Mutations in an antibody Fv against peptide methionine sulfoxide reductase

The target is peptide methionine sulfoxide reductase from Actinomycetes.

Target sequence: MPDEVDSAELAELLARVPDGWSRQSIDGSPWGVSRVEHVGGRSTTVTADELGGPGYLSANVWHTNEGLLLRPCEVPAEEVLRVLRALPPAGLTAADVRPE

Starting Fv, numbered sequentially along each chain: VH: QVQLVQSGAEVKKPGASVKVSCKAFGYTFTDSEIHWVRQAPGQGLEWVGWIEPYLDITNYAQKFQGRVTMTRDTSISTAYMELSRLRSDDTAVYYCARFSAAYYGLGIWGQGTMVTVSS VL: DIQMTQSPSSVSASVGDRVTIACRASESVLIFLNWYQQRPGKAPQLLIYAARRLHSGVPSRFSGSGSGTDFTLTINSLQPEDFATYYCQQLYSDPSTFGGGTKLEIK

A model of the two together, with the target as the first chain:
Amino acid sequence: MPDEVDSAELAELLARVPDGWSRQSIDGSPWGVSRVEHVGGRSTTVTADELGGPGYLSANVWHTNEGLLLRPCEVPAEEVLRVLRALPPAGLTAADVRPE
Amino acid sequence: QVQLVQSGAEVKKPGASVKVSCKAFGYTFTDSEIHWVRQAPGQGLEWVGWIEPYLDITNYAQKFQGRVTMTRDTSISTAYMELSRLRSDDTAVYYCARFSAAYYGLGIWGQGTMVTVSS
Amino acid sequence: DIQMTQSPSSVSASVGDRVTIACRASESVLIFLNWYQQRPGKAPQLLIYAARRLHSGVPSRFSGSGSGTDFTLTINSLQPEDFATYYCQQLYSDPSTFGGGTKLEIK
């Protein structure tokens, strides 16, 4: 099935991923999360690699005239989105979003 | 069964062109990039480029820019690589391979197509 | 372009031996480093992706390690079917590039 993800939501989620490699906490576990731009910015690759665990996923986001297209055909889009939604919003750190 | 089946061996003279086909089976052809990799006799692997068949986007190694064209026909799940102005150092086995975004690698390879360029 | 340097270019070993193959990138490729095995007359086959993760069906005697610029493939307790040529490949930046290969021969 073609994309079921709102392009505006996907753009916001993608913005949560810092360029290059960074250490992130996802569901209480440490992960290496990467963002790499390809083809002059027409494609953005995101990877999440669980440090010390079995988790791994990778997905491409294509920048098309009609919006962003998430291409995780072997990985459910829901899993990619779950990981992205677990990251702090762009410009914030986990310390900035402290629960009461 | 997921597989890539390539066209047969070709013998060409210098200056000619060759077009190699790569037909996909067992998966949705437009879901994955097809990469092309060549190997001269007794030598290592050399990346030629890729095509993204859904968007019809290509990217080629600089060495081949201007001589290679990658296309596809989605109605028959087939990718093509055409190399023009052939010279003897283009003699190689040309492989197509399926890129998997899930593990970010070339997991399925065609059997290879030998292209021999000789005068 | 990112150059991949593989060493050694060949190694002679016996069944049961441990072999280590190195791959060095001219600049960081993060974890986007794959290893392939190629038997004579056959297409390459993916062994390891993301520097350290085994592809489906690959025996556990194979392992990969490293990140950034320095990577290692280790084969423990060599079996007869392991005598082949091994290539590393970076998929971090286009053009993708392969190492020069390491031919593993029976002693």

All structures and binding outcomes described here are computed predictions, not experimental measurements.

Round 1. Problem: How does light R52T, in CDR-L2, compare with the starting baseline? Solution: It underperforms by a wide margin in silico. Light R52 forms a salt bridge with target D49 and hydrogen-bonds to the backbone of target E50. The variant cannot be placed reliably on the target, but a short, neutral threonine probably lacks the reach and charge for this acidic patch. The baseline stays.

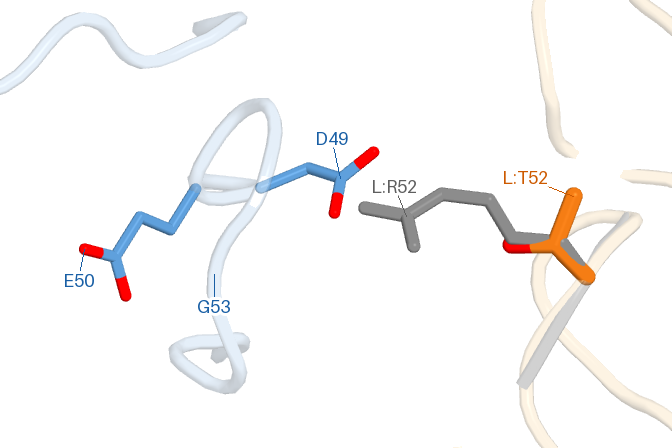
Light R52T is overlaid on the earlier design's pose near target D49, E50 and G53, with the old side chain gray, the new one orange and target residues blue. These views use one predicted model apiece and draw its polar contacts as dashes; the discussion ignores those that don't recur across predictions.

Round 2. Problem: What follows from heavy S100N + light F32V? Solution: In silico, the pair underperforms severely and is dropped. Heavy S100 in CDR-H3 only grazes target E74, while light F32 in CDR-L1 rests against target strand residues S34, V36 and T47. No dependable binding arrangement emerges for the variant. Valine may cover too little of that surface, although the two mutations cannot be judged separately.

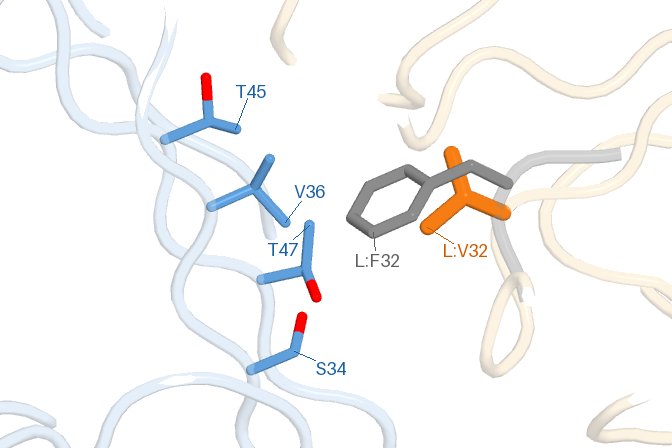
Light F32V is shown with target S34, V36, T45 and T47.

Round 3. Problem: How does heavy I57M fare in CDR-H2? Solution: It matches the baseline in silico and is not kept. Methionine lies against target R42 and W62 just as isoleucine does, suggesting that either hydrophobic shape can supply this packing.

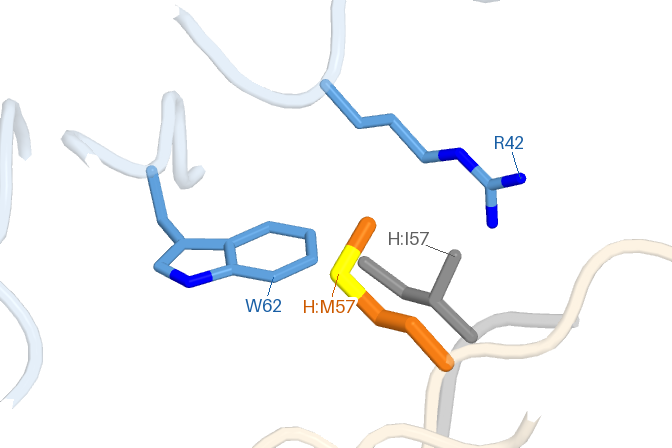
Heavy I57M appears beside target R42 and W62.

Round 4. Problem: What does heavy S100H do in CDR-H3? Solution: The computed outcome is essentially unchanged. Histidine turns serine's marginal contact with target E74 into a hydrogen bond. Polar groups must give up water to pair with each other, which may explain why the bond brings no net benefit. Serine stays.

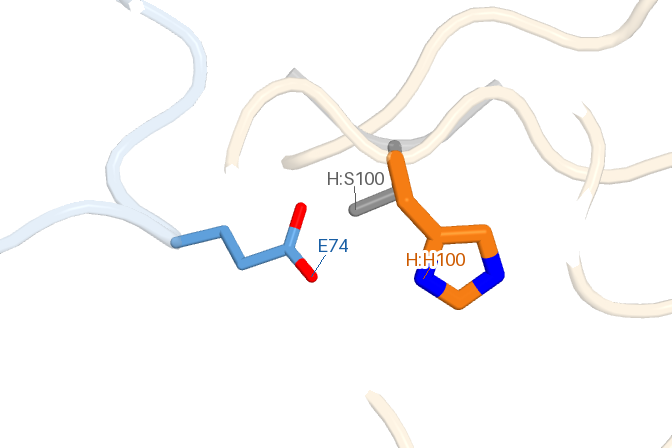
Heavy S100H is drawn with target E74.

Round 5. Problem: What is the effect of heavy S32G + heavy A101S? Solution: The pair outperforms in silico and becomes the baseline. In CDR-H1, heavy S32 brushes target R71 and E74, whereas glycine brushes target C73. In CDR-H3, heavy S101 keeps alanine's backbone hydrogen bond to target S58, adds a bond to the backbone of target P72 and packs against target C73. A small hydroxyl group plausibly suits this loop's exposed backbone, but neither mutation is tested alone.

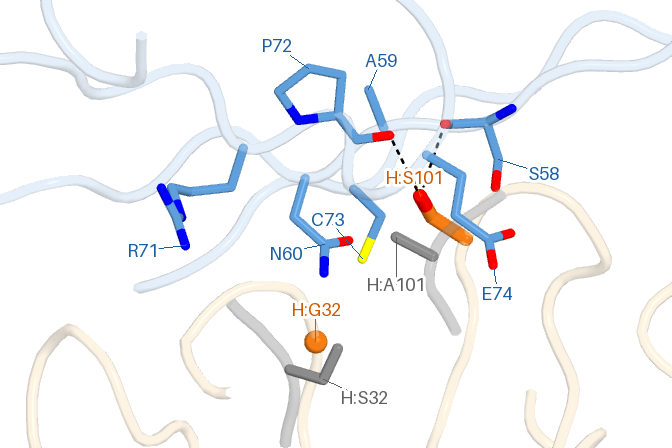
Heavy S32G + heavy A101S are shown with target S58, R71, P72, C73 and E74.

Round 6. Problem: How does heavy Y104I, in CDR-H3, compare? Solution: It runs level with the baseline in silico. Isoleucine keeps tyrosine's packing against target T45 and adds target S58, but gives up the hydrogen bond to target H38. Heavy A102 gains a backbone bond to target S58, while heavy S101 loses its bond to target P72 and its packing against C73. These changes may cancel out, and tyrosine is retained.

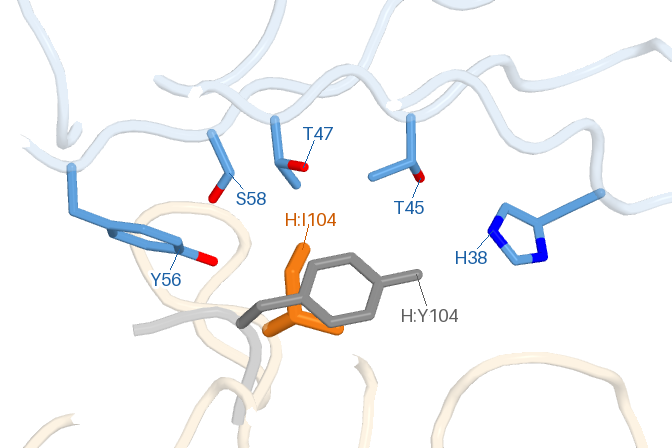
Heavy Y104I appears among target H38, T45, T47, Y56 and S58.

Round 7. Problem: What happens with heavy S100Y? Solution: The variant greatly underperforms in silico and is discarded. In the current baseline, heavy S100 hydrogen-bonds to target E74; tyrosine packs against it instead. Heavy S101 loses its bond to target P72 and trades its backbone bond to target S58 for a side-chain one, while heavy A102 stops packing against target E74. Heavy Y103 newly meets target T47 and Y56. The bulky ring seems to rearrange CDR-H3 at a cost that the new contacts cannot repay.

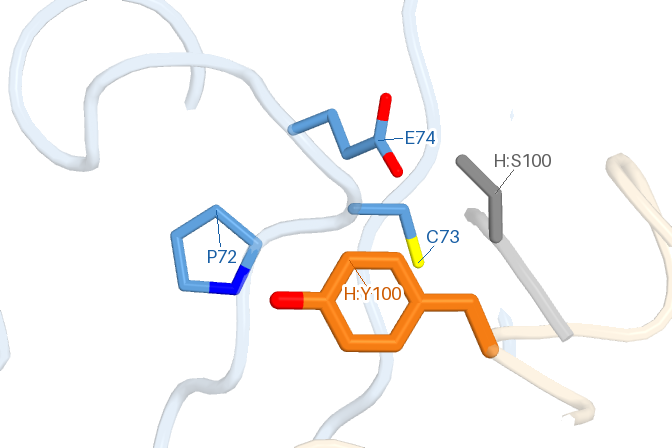
Heavy S100Y is drawn beside target P72, C73 and E74.

Round 8. Problem: How does the design respond to heavy A102R in CDR-H3? Solution: Its computed performance holds steady. Arginine preserves alanine's packing against target E74 and adds backbone-mediated hydrogen bonds with it, and the backbone of heavy S101 also bonds to that glutamate. No salt bridge appears despite the opposite charges. The contacts do not explain the absence of a gain, and alanine stays.

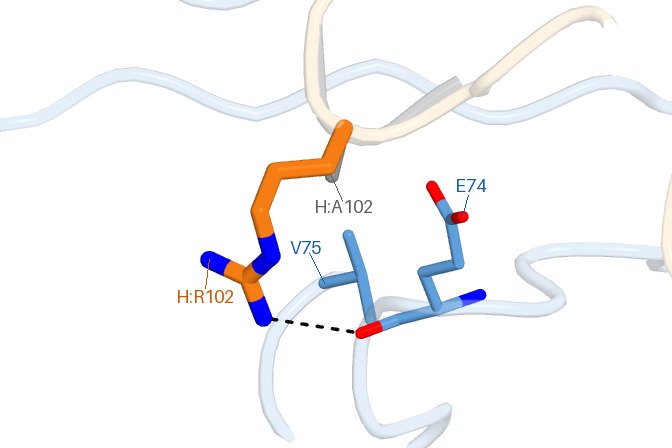
Heavy A102R is shown with target E74 and V75.

Round 9. Problem: What does light R53I do in CDR-L2? Solution: It underperforms sharply in silico. Light R53 forms a salt bridge with target D49, hydrogen-bonds to the target backbone at E50, G53, P54 and G55, and leans on target Y56. The variant has no reliable modelled position, presumably because an isoleucine side chain offers neither charge nor hydrogen-bond donors. Arginine is kept.

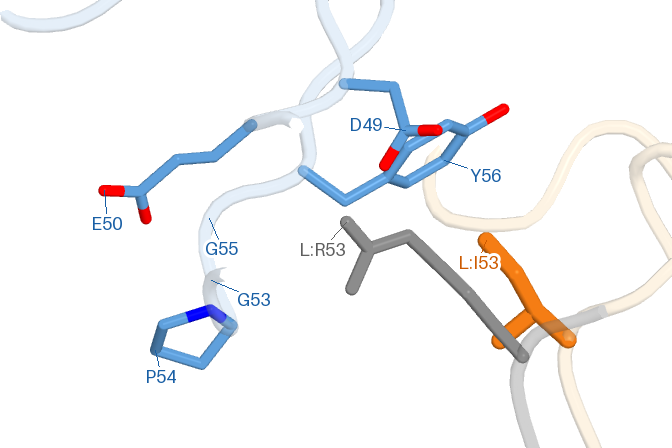
Light R53I appears with target D49, E50 and G53 through Y56.

Round 10. Problem: How does light R53Y fare at the same site? Solution: By a large margin, it underperforms in silico, leaving the baseline in place. Its placement on the target is too uncertain to assign contacts. Tyrosine could in principle stack against target Y56, but its neutral hydroxyl is unlikely to replace arginine's salt bridge and network of bonds to the backbone.

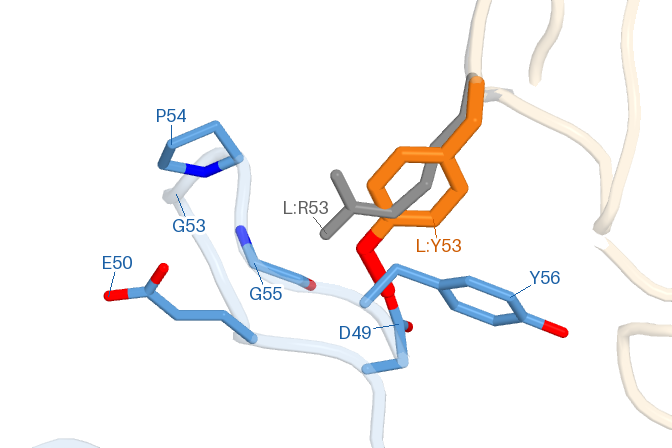
Light R53Y is drawn with target D49, E50 and G53 through Y56.

Round 11. Problem: What results from heavy R98H + heavy S100N, both in CDR-H3? Solution: The combination underperforms in silico and is set aside. Heavy R98 packs against target E74 and forms a salt bridge with it, whereas histidine only skims target C73. Heavy N100 maintains serine's hydrogen bond to target E74. Heavy S101 loses its bond to target P72 and packing against C73, and heavy A102 loses its packing against target E74. The missing salt bridge is a plausible cause, though this round does not isolate it.

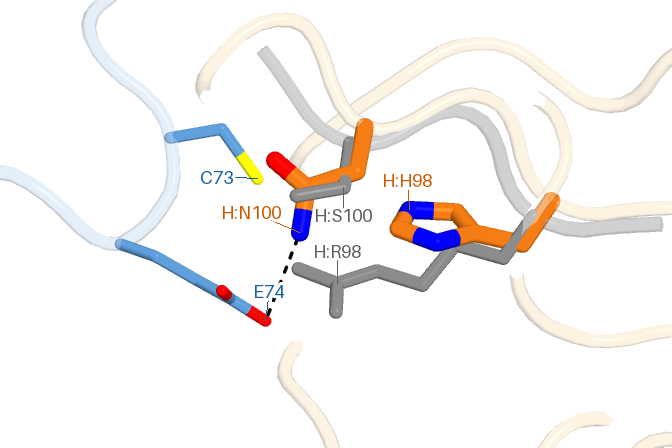
Heavy R98H + heavy S100N are shown beside target C73 and E74.

Round 12. Problem: Where does heavy A102P + light R52K stand against the baseline? Solution: In silico it underperforms, so neither mutation is kept. Alanine's packing against target E74 disappears with proline. Light K52 hardly reaches target D49, lacking arginine's salt bridge and its bond to the backbone of target E50. Positive charge alone may be insufficient there, or proline may constrain CDR-H3 unfavorably, or both.

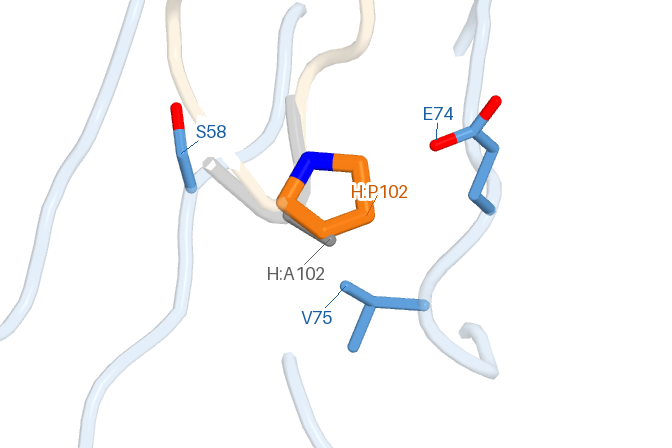
Heavy A102P appears with target S58, E74 and V75.

Round 13. Problem: What is the effect of light D94T in CDR-L3? Solution: The variant ties with the baseline in silico. Aspartate has only glancing contact with target H38 and V39, and threonine has no persistent contact, so little seems to be at stake in this baseline. Aspartate remains.

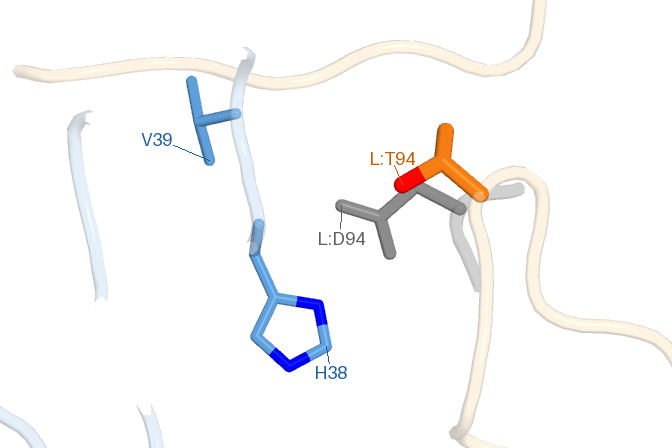
Light D94T is drawn near target H38 and V39.

Round 14. Problem: How does light P95A, also in CDR-L3, fare? Solution: It outperforms in silico and is carried forward. Neither proline nor alanine keeps a lasting contact with the target. Nearby, however, light Y92 gains a backbone hydrogen bond to target H38, and light D94 now packs against target H38 and bonds to the backbone of target V39. Heavy Y104 loses its bond to target H38. Removing proline's constraint may let CDR-L3 settle closer to the target.

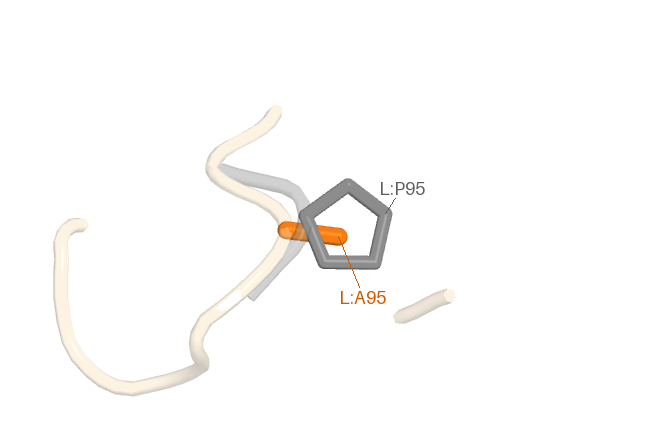
Light P95A is shown with no target residue near enough to draw.

Round 15. Problem: What happens with light R53M? Solution: It underperforms heavily in silico and is not adopted. Methionine retains the packing against target Y56 but loses the salt bridge to target D49 and arginine's bonds to the target backbone. Light R52 picks up a bond to the backbone of target G53, and light L30 parts from target W21. Together with the isoleucine and tyrosine variants, this suggests that packing cannot substitute for arginine's polar network.

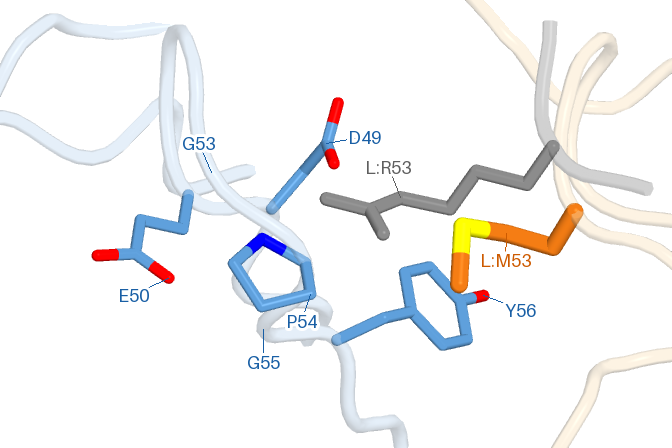
Light R53M appears beside target D49, E50 and G53 through Y56.

Round 16. Problem: What follows from heavy E52S + light F32Y? Solution: The pair underperforms in silico, and the baseline stands. In CDR-H2, heavy E52 lies against target W62, which the shorter serine scarcely reaches. Light Y32 keeps phenylalanine's packing and adds a hydrogen bond to target T47. Target H38 gains bonds from heavy Y104 and light D94 but loses the one from light Y92, and light L30 leaves target W21. Reduced cover of target W62 could be responsible, but so could shifts around the added hydroxyl.

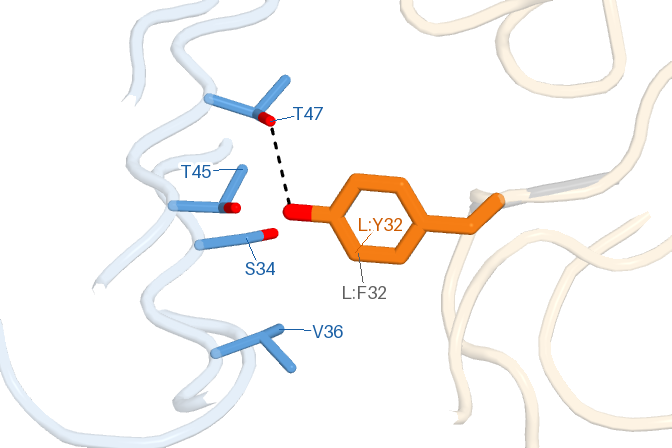
Light F32Y is drawn with target S34, V36, T45 and T47.

Round 17. Problem: How does light I31G, in CDR-L1, compare? Solution: In silico, it outperforms the baseline and replaces it. Isoleucine packs against target D49, while glycine makes no sustained contact. New contacts arise on the other chain: heavy E33 hydrogen-bonds to target N60, heavy L55 packs against target L69, and heavy S101 against target P72. Removing a hydrophobic branch beside a charged residue may let the Fv seat differently, though the link to these distant gains is uncertain.

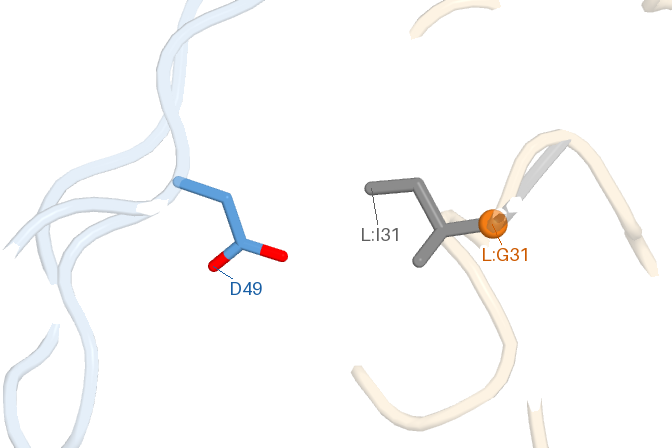
Light I31G is shown beside target D49.

The best design overall carries heavy S32G + heavy A101S + light I31G + light P95A. It far outperforms the starting design in silico, and its interface is predicted with confidence.

Final sequence: VH: QVQLVQSGAEVKKPGASVKVSCKAFGYTFTDGEIHWVRQAPGQGLEWVGWIEPYLDITNYAQKFQGRVTMTRDTSISTAYMELSRLRSDDTAVYYCARFSSAYYGLGIWGQGTMVTVSS VL: DIQMTQSPSSVSASVGDRVTIACRASESVLGFLNWYQQRPGKAPQLLIYAARRLHSGVPSRFSGSGSGTDFTLTINSLQPEDFATYYCQQLYSDASTFGGGTKLEIK

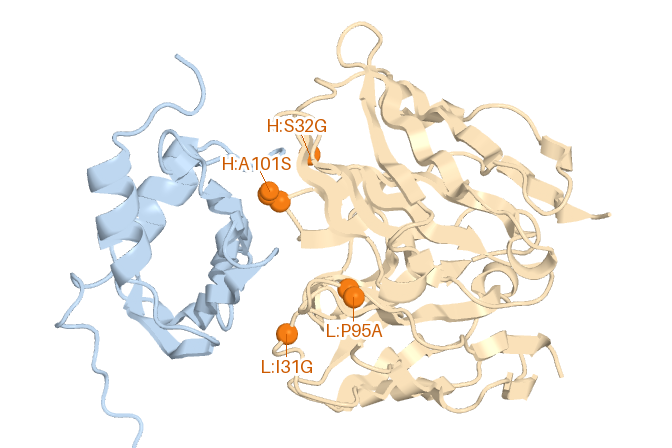
The whole final complex shows the target in pale blue and the binder in pale orange, with side chains that differ from the start as orange spheres.

Against this target, the predictions favor arginines facing acidic residues. Light R52 and R53 engage target D49 and the adjoining backbone, and every neutral replacement tried at either position carries a large predicted cost. Heavy R98 pairs with target E74 and also looks worth keeping, although its replacement is tested only in a double mutation.

The modelled interface also rests on broad packing surfaces. Light F32 covers target S34, V36 and T47, while light Y49, light A50 and heavy Y104 meet target Y56. Heavy W50, E52, L55 and I57 gather around target W62, and heavy Y54 lies on target L69 and R71. Methionine at heavy 57 and isoleucine at heavy 104 are tolerated without a predicted gain.

Beside the target loop from P72 to V75, the predictions favor modestly sized polar residues: serine or histidine rather than tyrosine at heavy 100, and serine at heavy 101 together with glycine at heavy 32. They also favor glycine at light 31 and alanine at light 95, which seem to help other residues reach the target. The changes to avoid are those that strip out the arginine networks or crowd heavy 100, and an extra hydrogen bond alone is no assurance of stronger predicted binding.